Biochemist: How can a small helical protein grip a surface where charged, water-loving side chains lie among a few greasy ones? That is the problem at this site on methylated-DNA--protein-cysteine methyltransferase from Thermoplasmata.

The target is: MSLHFAFMDIYRDSFPSPIGTIYIAFSSEGIIRIALTEERFGKYSLCKRRKNDEARTQFKEYFDGKRKEFSLPLHFEGTPFQKKVWNVLREIPYGETRSYEWVAKEVGKPRASRAVGNAVGANHLPIVIPCHRVIRKDGGLGGYGYGAAIKKKLLEIELGTPFLEPLSLEKKVASHPKKYLKGRG

The starting minibinder is: QEERERQRELNRLTEEMIRLYEQLDALMDAQASGDGDSDAIRRRIAEIMRRLRELKARRAALQ

The two are predicted to dock like this:
Amino acid sequence: MSLHFAFMDIYRDSFPSPIGTIYIAFSSEGIIRIALTEERFGKYSLCKRRKNDEARTQFKEYFDGKRKEFSLPLHFEGTPFQKKVWNVLREIPYGETRSYEWVAKEVGKPRASRAVGNAVGANHLPIVIPCHRVIRKDGGLGGYGYGAAIKKKLLEIELGTPFLEPLSLEKKVASHPKKYLKGRG
Amino acid sequence: QEERERQRELNRLTEEMIRLYEQLDALMDAQASGDGDSDAIRRRIAEIMRRLRELKARRAALQ
């Protein structure tokens, strides 16, 4: 396939946010790439510009704390395993977190937490596919492709409070609804 | 005539930039997963980013 033909029907937009500029690439089939840096936006920086008013509105509402779910059409490419992982991430509710081990179980590969971590990190549609909601079993943030500060900021927006290094609220709610702190580190 | 030559050069620069961006994506994914020689990956990323800055400047000068 010619590289130029691959770009003819793809457009780019960018807009500010509390975590920096959001870059998006999209076609008639949906959003293909979301990036928080030009480097990760990559080849899509060469696409023609077109405003995506719906995406701009939904991201603004999200960062304003007024939107808990995105309804943007998505077109994501990846291996079958990556797609399974990313679809499981979409099931994690706003303001909740899950462990990498939970995701591994949900995709039917409970012993594959490292491979899950790699697939979570390969997410090219951050925020909308909520890879930031996956944290370590011990309550630590884990990795994030754009750094711990941005992951923490996204979680704080969704929680409405500072993120502290406790265990996942999902774990504490499941066993003891009023007991939400555990060892640090 | 001049416009056609400018457009051909813009196309050549764009194609090279696309190839470099695709290499960069692969290297950044490898870096994030811990695969391969980390020093070699860092050096290659820096080289690609330097080349991309050069190509961006050349492309901008033609537009």
């Amino acid at each position: 396939m010619s590289l130029h033909f691959a770009f003819m029907d793809i457009y780019r937009d960018s807009f500010p946010s509390p975590i920096g500029t959001i870059y998006i690439a999209f076609s008639s089939e949906g959003i293909i790439r979301i990036a928080l840096t030009e480097e990760r936006f990559g080849k899509y920086s060469l696409c023609k510009r077109r405003k995506n008013d719906e995406a701009r509105t939904q991201f603004k509402e999200y960062f304003d704390g007024k939107r808990k779910e995105f309804s943007l059409p998505l077109h994501f490419e990846g291996t079958p395993f990556q797609k399974k992982v990313w679809n499981v991430l979409r099931e994690i509710p706003y303001g909740e977190t899950r462990s990498y081990e939970w995701v591994a179980k949900e995709v039917g590969k409970p012993r594959a937490s490292r491979a899950v971590g790699n697939a979570v990190g390969a997410n090219h549609l951050p925020i909308v596919i909520p890879c930031h909601r996956v944290i370590r079993k011990d309550g630590g943030l884990g990795g994030y492709g754009y750094g711990a500060a941005i992951k923490k900021k996204l979680l704080e927006i969704e929680l409405g409070t500072p993120f502290l290094e406790p265990l996942s609220l999902e774990k504490k709610v499941a066993s003891h609804p009023k007991k939400y702190l555990k060892g640090r580190g | 005539q001049e416009e056609r030559e400018r457009q051909r050069e813009l196309n050549r620069l764009t194609e090279e930039m696309i190839r470099l961006y695709e290499q960069l994506d692969a290297l950044m994914d490898a870096q994030a997963s811990g695969d391969g020689d980390s020093d070699a990956i860092r050096r290659r990323i820096a080289e690609i980013m330097r080349r991309l800055r050069e190509l961006k400047a050349r492309r901008a000068a033609l537009q």

Structural biologist: All the structures and changes in binding here come from computer prediction, with nothing measured at the bench.

Biochemist: The first design is N11E+M28F+S33A, in the binder's first helix. Asn11 rests on target His4, Met28 lies against target Arg40, and Ser33 grazes target Asn118. What happens?

Structural biologist: It ranks higher and becomes the running best. Phe28 covers target Glu39 as well as Arg40, Glu11 has no lasting partner, and Ala33 still grazes target Asn118. The ring may suit the carbon stems of those charged side chains, though its effect isn't isolated.

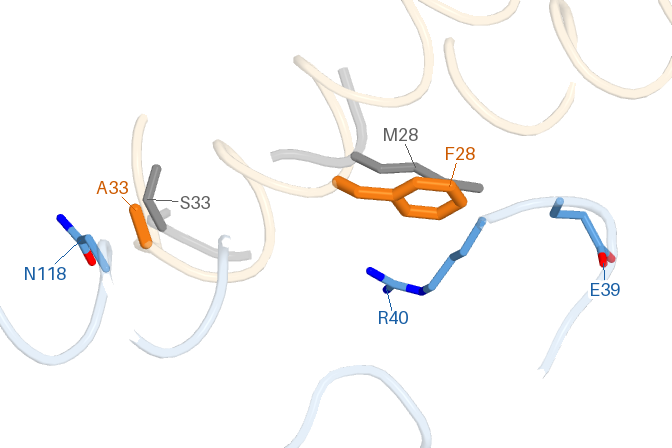
M28F and S33A near target Glu39, Arg40 and Asn118, with old side chains gray, new ones orange and target residues blue. The close-ups each come from a single predicted structure, whose polar contacts are dashed; a bond that most other predictions lack is treated as absent in the text.

Biochemist: What about E22D+A32D? Glu22 forms a salt bridge with target Lys43, while Ala32 has no regular contact.

Structural biologist: The pair is predicted to strengthen binding, so both carry forward. Asp22 keeps the bridge, and Asp32 adds one to target Arg40, plausibly the source of the gain.

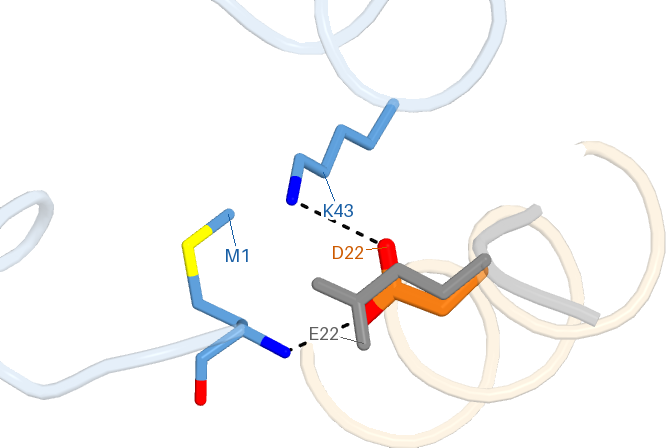
E22D beside target Met1 and Lys43.

Biochemist: And L24F+D32A? Leu24 brushes target Glu39, and Asp32 holds that new bridge.

Structural biologist: This design ranks far lower. Phe24 settles against target Glu39, but binder Phe28 loses its contact there, and the bridge disappears. Both losses could matter.

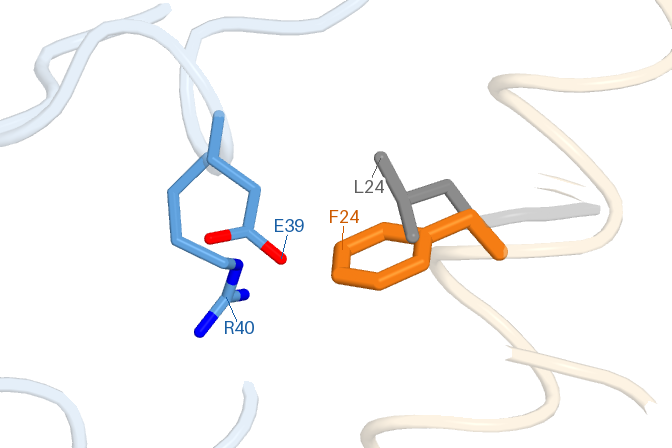
L24F beside target Glu39 and Arg40.

Biochemist: Take I18K+Y21L+F28Y+R59L. Ile18 meets target Lys43; Tyr21 covers target Gly42, Lys43 and Leu46 and hydrogen-bonds to Ser45. Phe28 spans target Glu39 and Arg40, and second-helix Arg59 skims target Leu46.

Structural biologist: It ranks much lower, and no reliable binding arrangement emerges. Removing the broad Tyr21 ring and putting lysine near target Lys43 are possible causes.

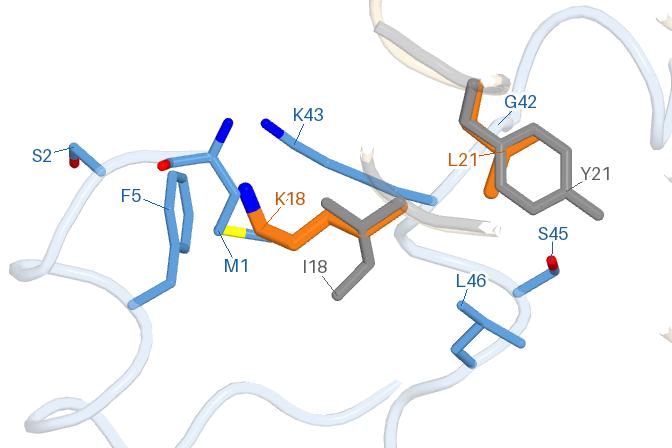
Y21L and I18K, overlaid on the earlier design's pose, near target Gly42, Lys43, Ser45 and Leu46.

Biochemist: How does D22V+F28E fare, replacing the partner of target Lys43 and the ring over target Glu39 and Arg40?

Structural biologist: Binding is predicted to weaken sharply, and the binder's placement is uncertain. Valine cannot form a salt bridge, and glutamate may repel target Glu39.

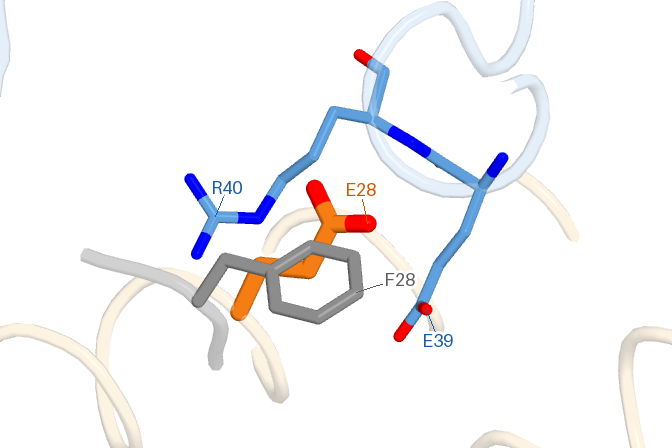
F28E with target Glu39 and Arg40.

Biochemist: Consider F28Y+D29Y+D32E+A33G. Phe28 and Asp32 both engage target Arg40, Asp29 has no steady partner, and Ala33 grazes target Asn118.

Structural biologist: That ranks far below the running best. Yet Tyr28 retains the ring's contacts, Tyr29 reaches target Ala122, and Glu32 keeps the bridge while meeting target Gly145. Only Gly33 loses touch, so the contacts don't explain the drop. Glycine might loosen the helix.

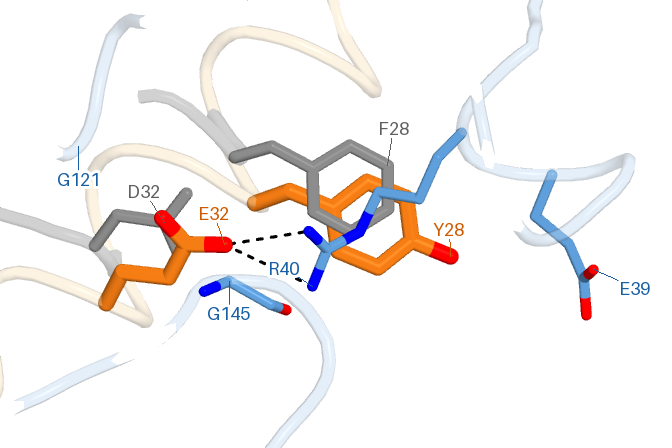
D32E and F28Y among target Glu39, Arg40, Gly121 and Gly145.

Biochemist: What of F28K+A33G, changing the same ring and the same light contact with target Asn118?

Structural biologist: A large weakening is predicted, although Lys28 forms a salt bridge with target Glu39. It no longer lies against target Arg40, and Gly33 makes no stable contact. The charge pair apparently cannot offset the missing ring, the flexible glycine, or both.

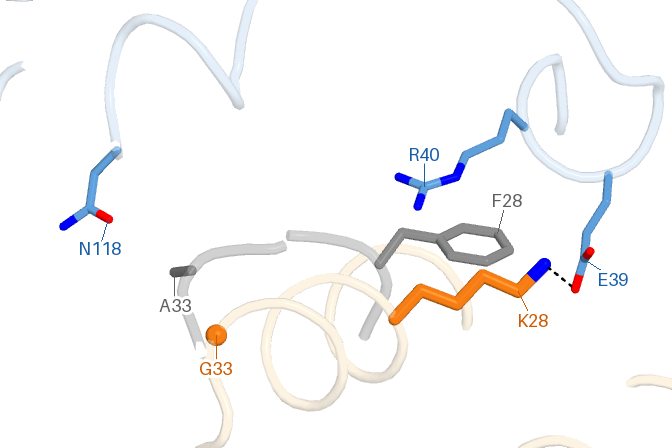
F28K and A33G near target Glu39, Arg40 and Asn118.

Biochemist: And I18V+R59N? Ile18 leans on target Lys43, and Arg59 just reaches target Leu46.

Structural biologist: It ranks about the same, so the running best stands. Val18 lightly touches target Leu3, Lys43 and Leu46, Asn59 has no partner, and binder Asp35 gains a bridge to target Arg114. Small losses and gains may cancel.

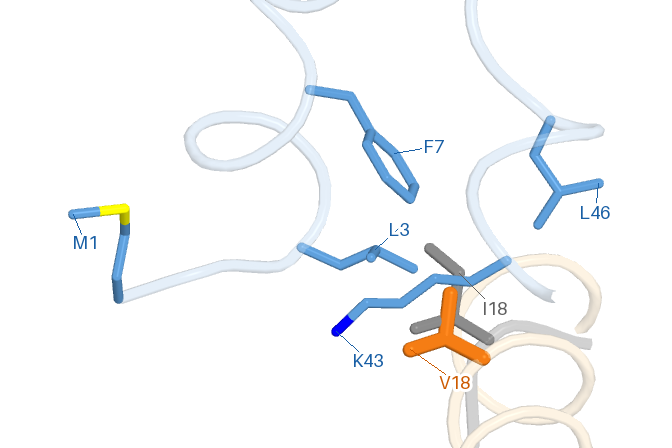
I18V near target Leu3, Lys43 and Leu46.

Biochemist: Next is T14R+F28Y+Q31D. Thr14 skims target Leu46, Phe28 covers its usual pair, and Gln31 brushes target Arg40.

Structural biologist: The design ranks much lower. Arg14 rests on target Leu46, but Tyr28 holds only target Arg40, and Asp31 loses contact. Reduced coverage of target Glu39 may contribute.

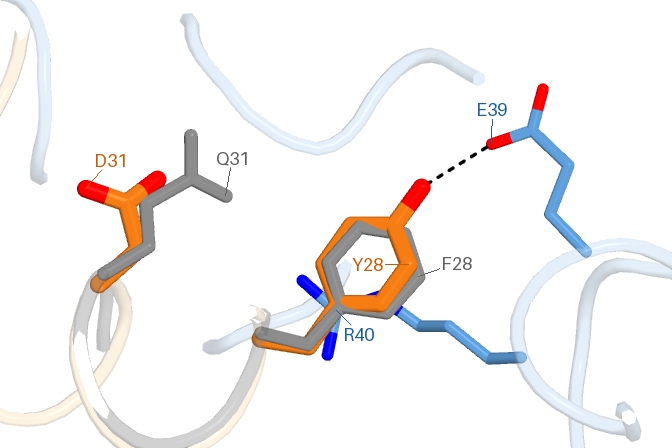
F28Y and Q31D beside target Glu39 and Arg40.

Biochemist: What about M17K+L24E+F28Y+D29V? Met17 sits on target Leu46, Leu24 and Phe28 adjoin target Glu39, and Asp29 is unengaged.

Structural biologist: Predicted binding weakens greatly, leaving no trustworthy arrangement to inspect. Lysine probably suits target Leu46 poorly, and Glu24 would bring like charges together at target Glu39.

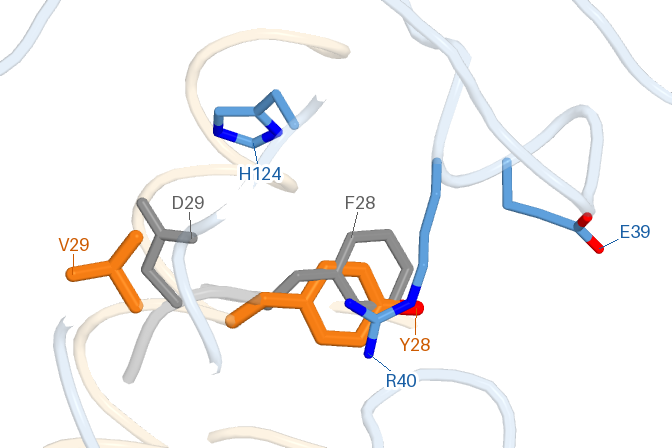
F28Y and D29V, overlaid on the earlier design's pose, near target Glu39, Arg40 and His124.

Biochemist: And D22K+F28I+A33S+M49H? Asp22 pairs with target Lys43, Ala33 grazes target Asn118, and both Phe28 and second-helix Met49 lie against target Glu39.

Structural biologist: It ranks far lower, and the binder cannot be placed with confidence. Repulsion between binder Lys22 and target Lys43 is one suspect among the four edits.

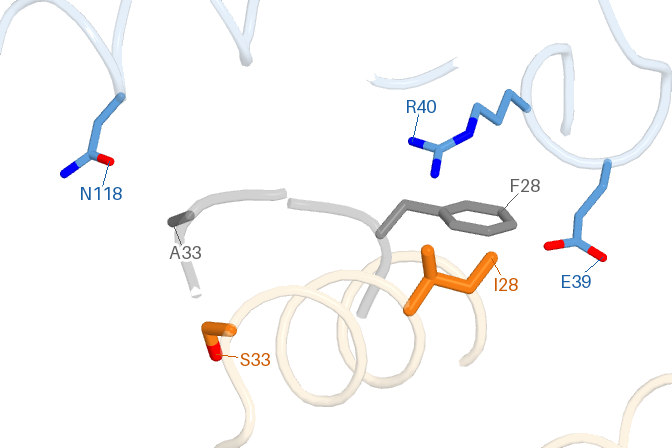
F28I and A33S with target Glu39, Arg40 and Asn118.

Biochemist: D22E+F28Y lengthens the acid facing target Lys43 and adds a hydroxyl to the ring on target Glu39 and Arg40. What follows?

Structural biologist: This one ranks lower. Glu22 preserves the bridge, while Tyr28 loses target Glu39. The hydroxyl may be unwelcome, since every Tyr28 design falls even when that contact survives, but it never appears as a lone edit.

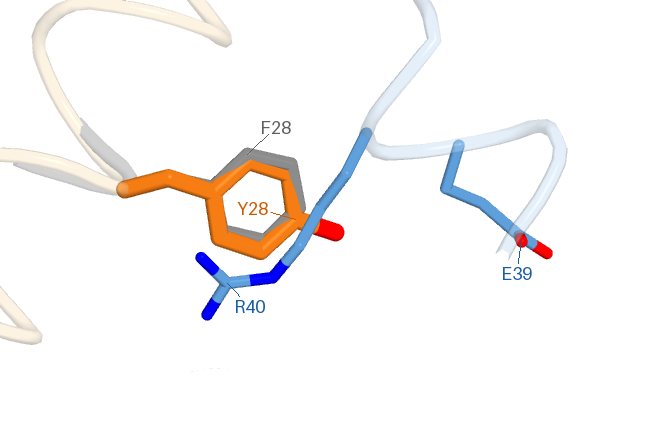
F28Y beside target Glu39 and Arg40.

Biochemist: How about T14K+Y21F+A33L? Thr14 and Ala33 skim target Leu46 and Asn118 respectively, and Tyr21 hydrogen-bonds to target Ser45.

Structural biologist: It is predicted to weaken binding greatly. Phe21 keeps the ring contacts without the hydrogen bond, Lys14 brushes target Phe7 and Leu46, and Leu33 presses on target Asn118. The missing bond, charge near greasy residues, or added bulk could each be responsible.

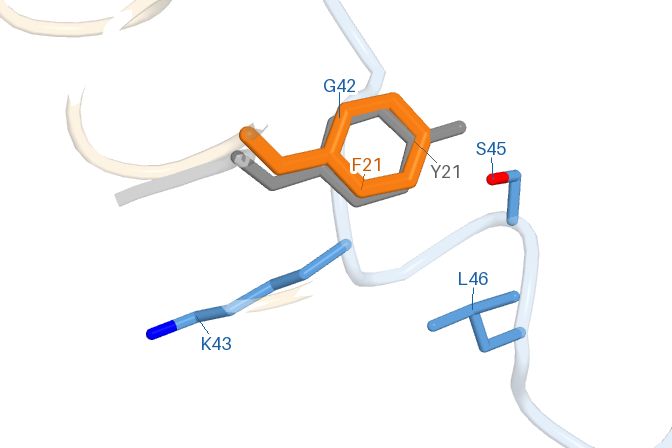
Y21F with target Gly42, Lys43, Ser45 and Leu46.

Biochemist: Then D29M+A40V+I48L+M49R? Asp29 and second-helix Ala40 and Ile48 lack steady contacts, while Met49 rests on target Glu39.

Structural biologist: It ranks higher, and all four edits join the running best. Met29 meets target Ala122 and Arg49 bridges to target Glu39, while Val40 and Leu48 stay off the interface. Binder Asp22 and Leu24 now nestle against target Lys43 and Glu39 respectively, though Tyr21 loses its bond to target Ser45. Added nonpolar contact and charge pairing probably outweigh that loss.

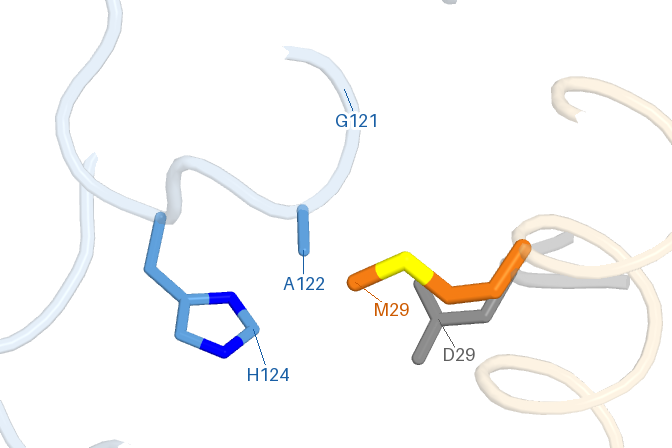
D29M near target Gly121, Ala122 and His124.

Biochemist: What does E11H+Y21F+D32F do? Glu11 is unengaged, Tyr21 covers target Gly42, Lys43 and Leu46, and Asp32 pairs with target Arg40.

Structural biologist: The ranking is essentially unchanged, so these edits aren't kept. His11 stays free and Phe21 covers the same patch. Phe32 trades the bridge for contact with target Gly121, Gly143, Tyr144 and Gly145, while binder Ala33 gains a backbone hydrogen bond to target Arg114. Those additions may repay the lost charge pair.

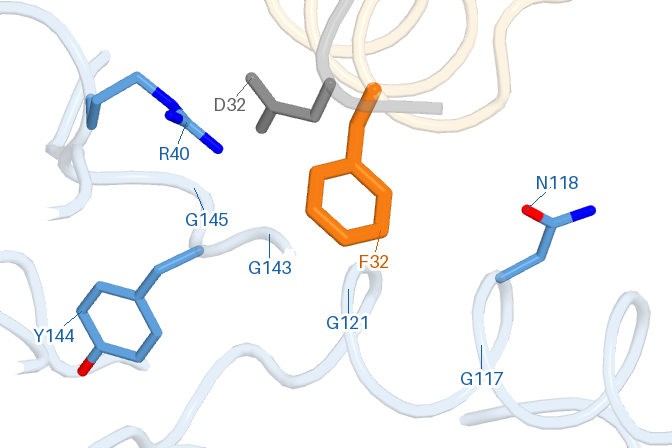
D32F among target Arg40, Gly121, Gly143, Tyr144 and Gly145.

Biochemist: And E11Q+D22P+A33G+R59Q? Glu11 is free, Asp22 holds target Lys43, and Ala33 and Arg59 graze target Asn118 and Leu46 respectively.

Structural biologist: It ranks far lower. Gln11, Pro22 and Gln59 have no stable partners, though Gly33 still grazes target Asn118. The binder shifts, gaining contacts at target Ser45 and Leu46 but losing others, including Met29 on target Ala122. Proline removes the bridge and probably distorts the helix.

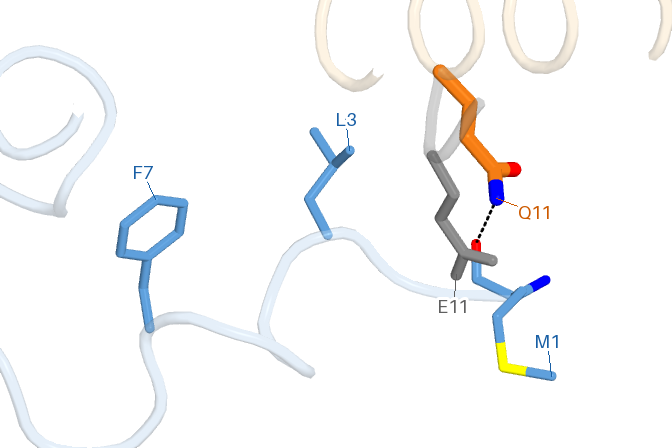
E11Q near target Met1, Leu3 and Phe7.

Biochemist: Which design is best overall?

Structural biologist: The one carrying N11E+E22D+M28F+D29M+A32D+S33A+A40V+I48L+M49R. It ranks far higher than the start, with a confidently predicted interface.

Its sequence is: QEERERQRELERLTEEMIRLYDQLDALFMAQDAGDGDSDVIRRRIAELRRRLRELKARRAALQ

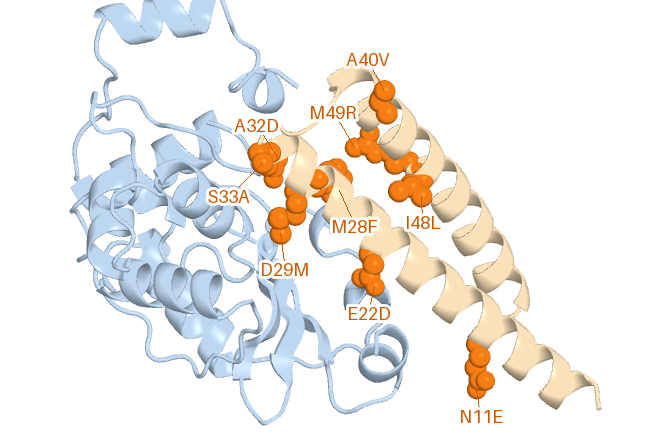
The whole final complex, with the target pale blue, the binder pale orange and side chains that differ from the start as orange spheres.

Biochemist: So what does this target want from a binder?

Structural biologist: The predictions favor matched charges around a largely nonpolar helical face. Binder Asp22, Asp25, Asp32 and Asp35 pair with target Lys43, Arg33, Arg40 and Arg114 respectively, and binder Arg49 answers target Glu39. Binder Met17, Ile18 and an aromatic ring at 21 cover the patch around target Lys43 and Leu46. Binder Leu24 and Phe28 lie over target Glu39, the ring extending to target Arg40, and Met29 reaches target Ala122.

Phenylalanine appears tolerable at binder positions 21 and 32, at least together. The predictions discourage replacing Phe28, removing the acid at 22, charging the nonpolar face, or putting proline or glycine into the first helix, though each lesson rests on edits made in combination.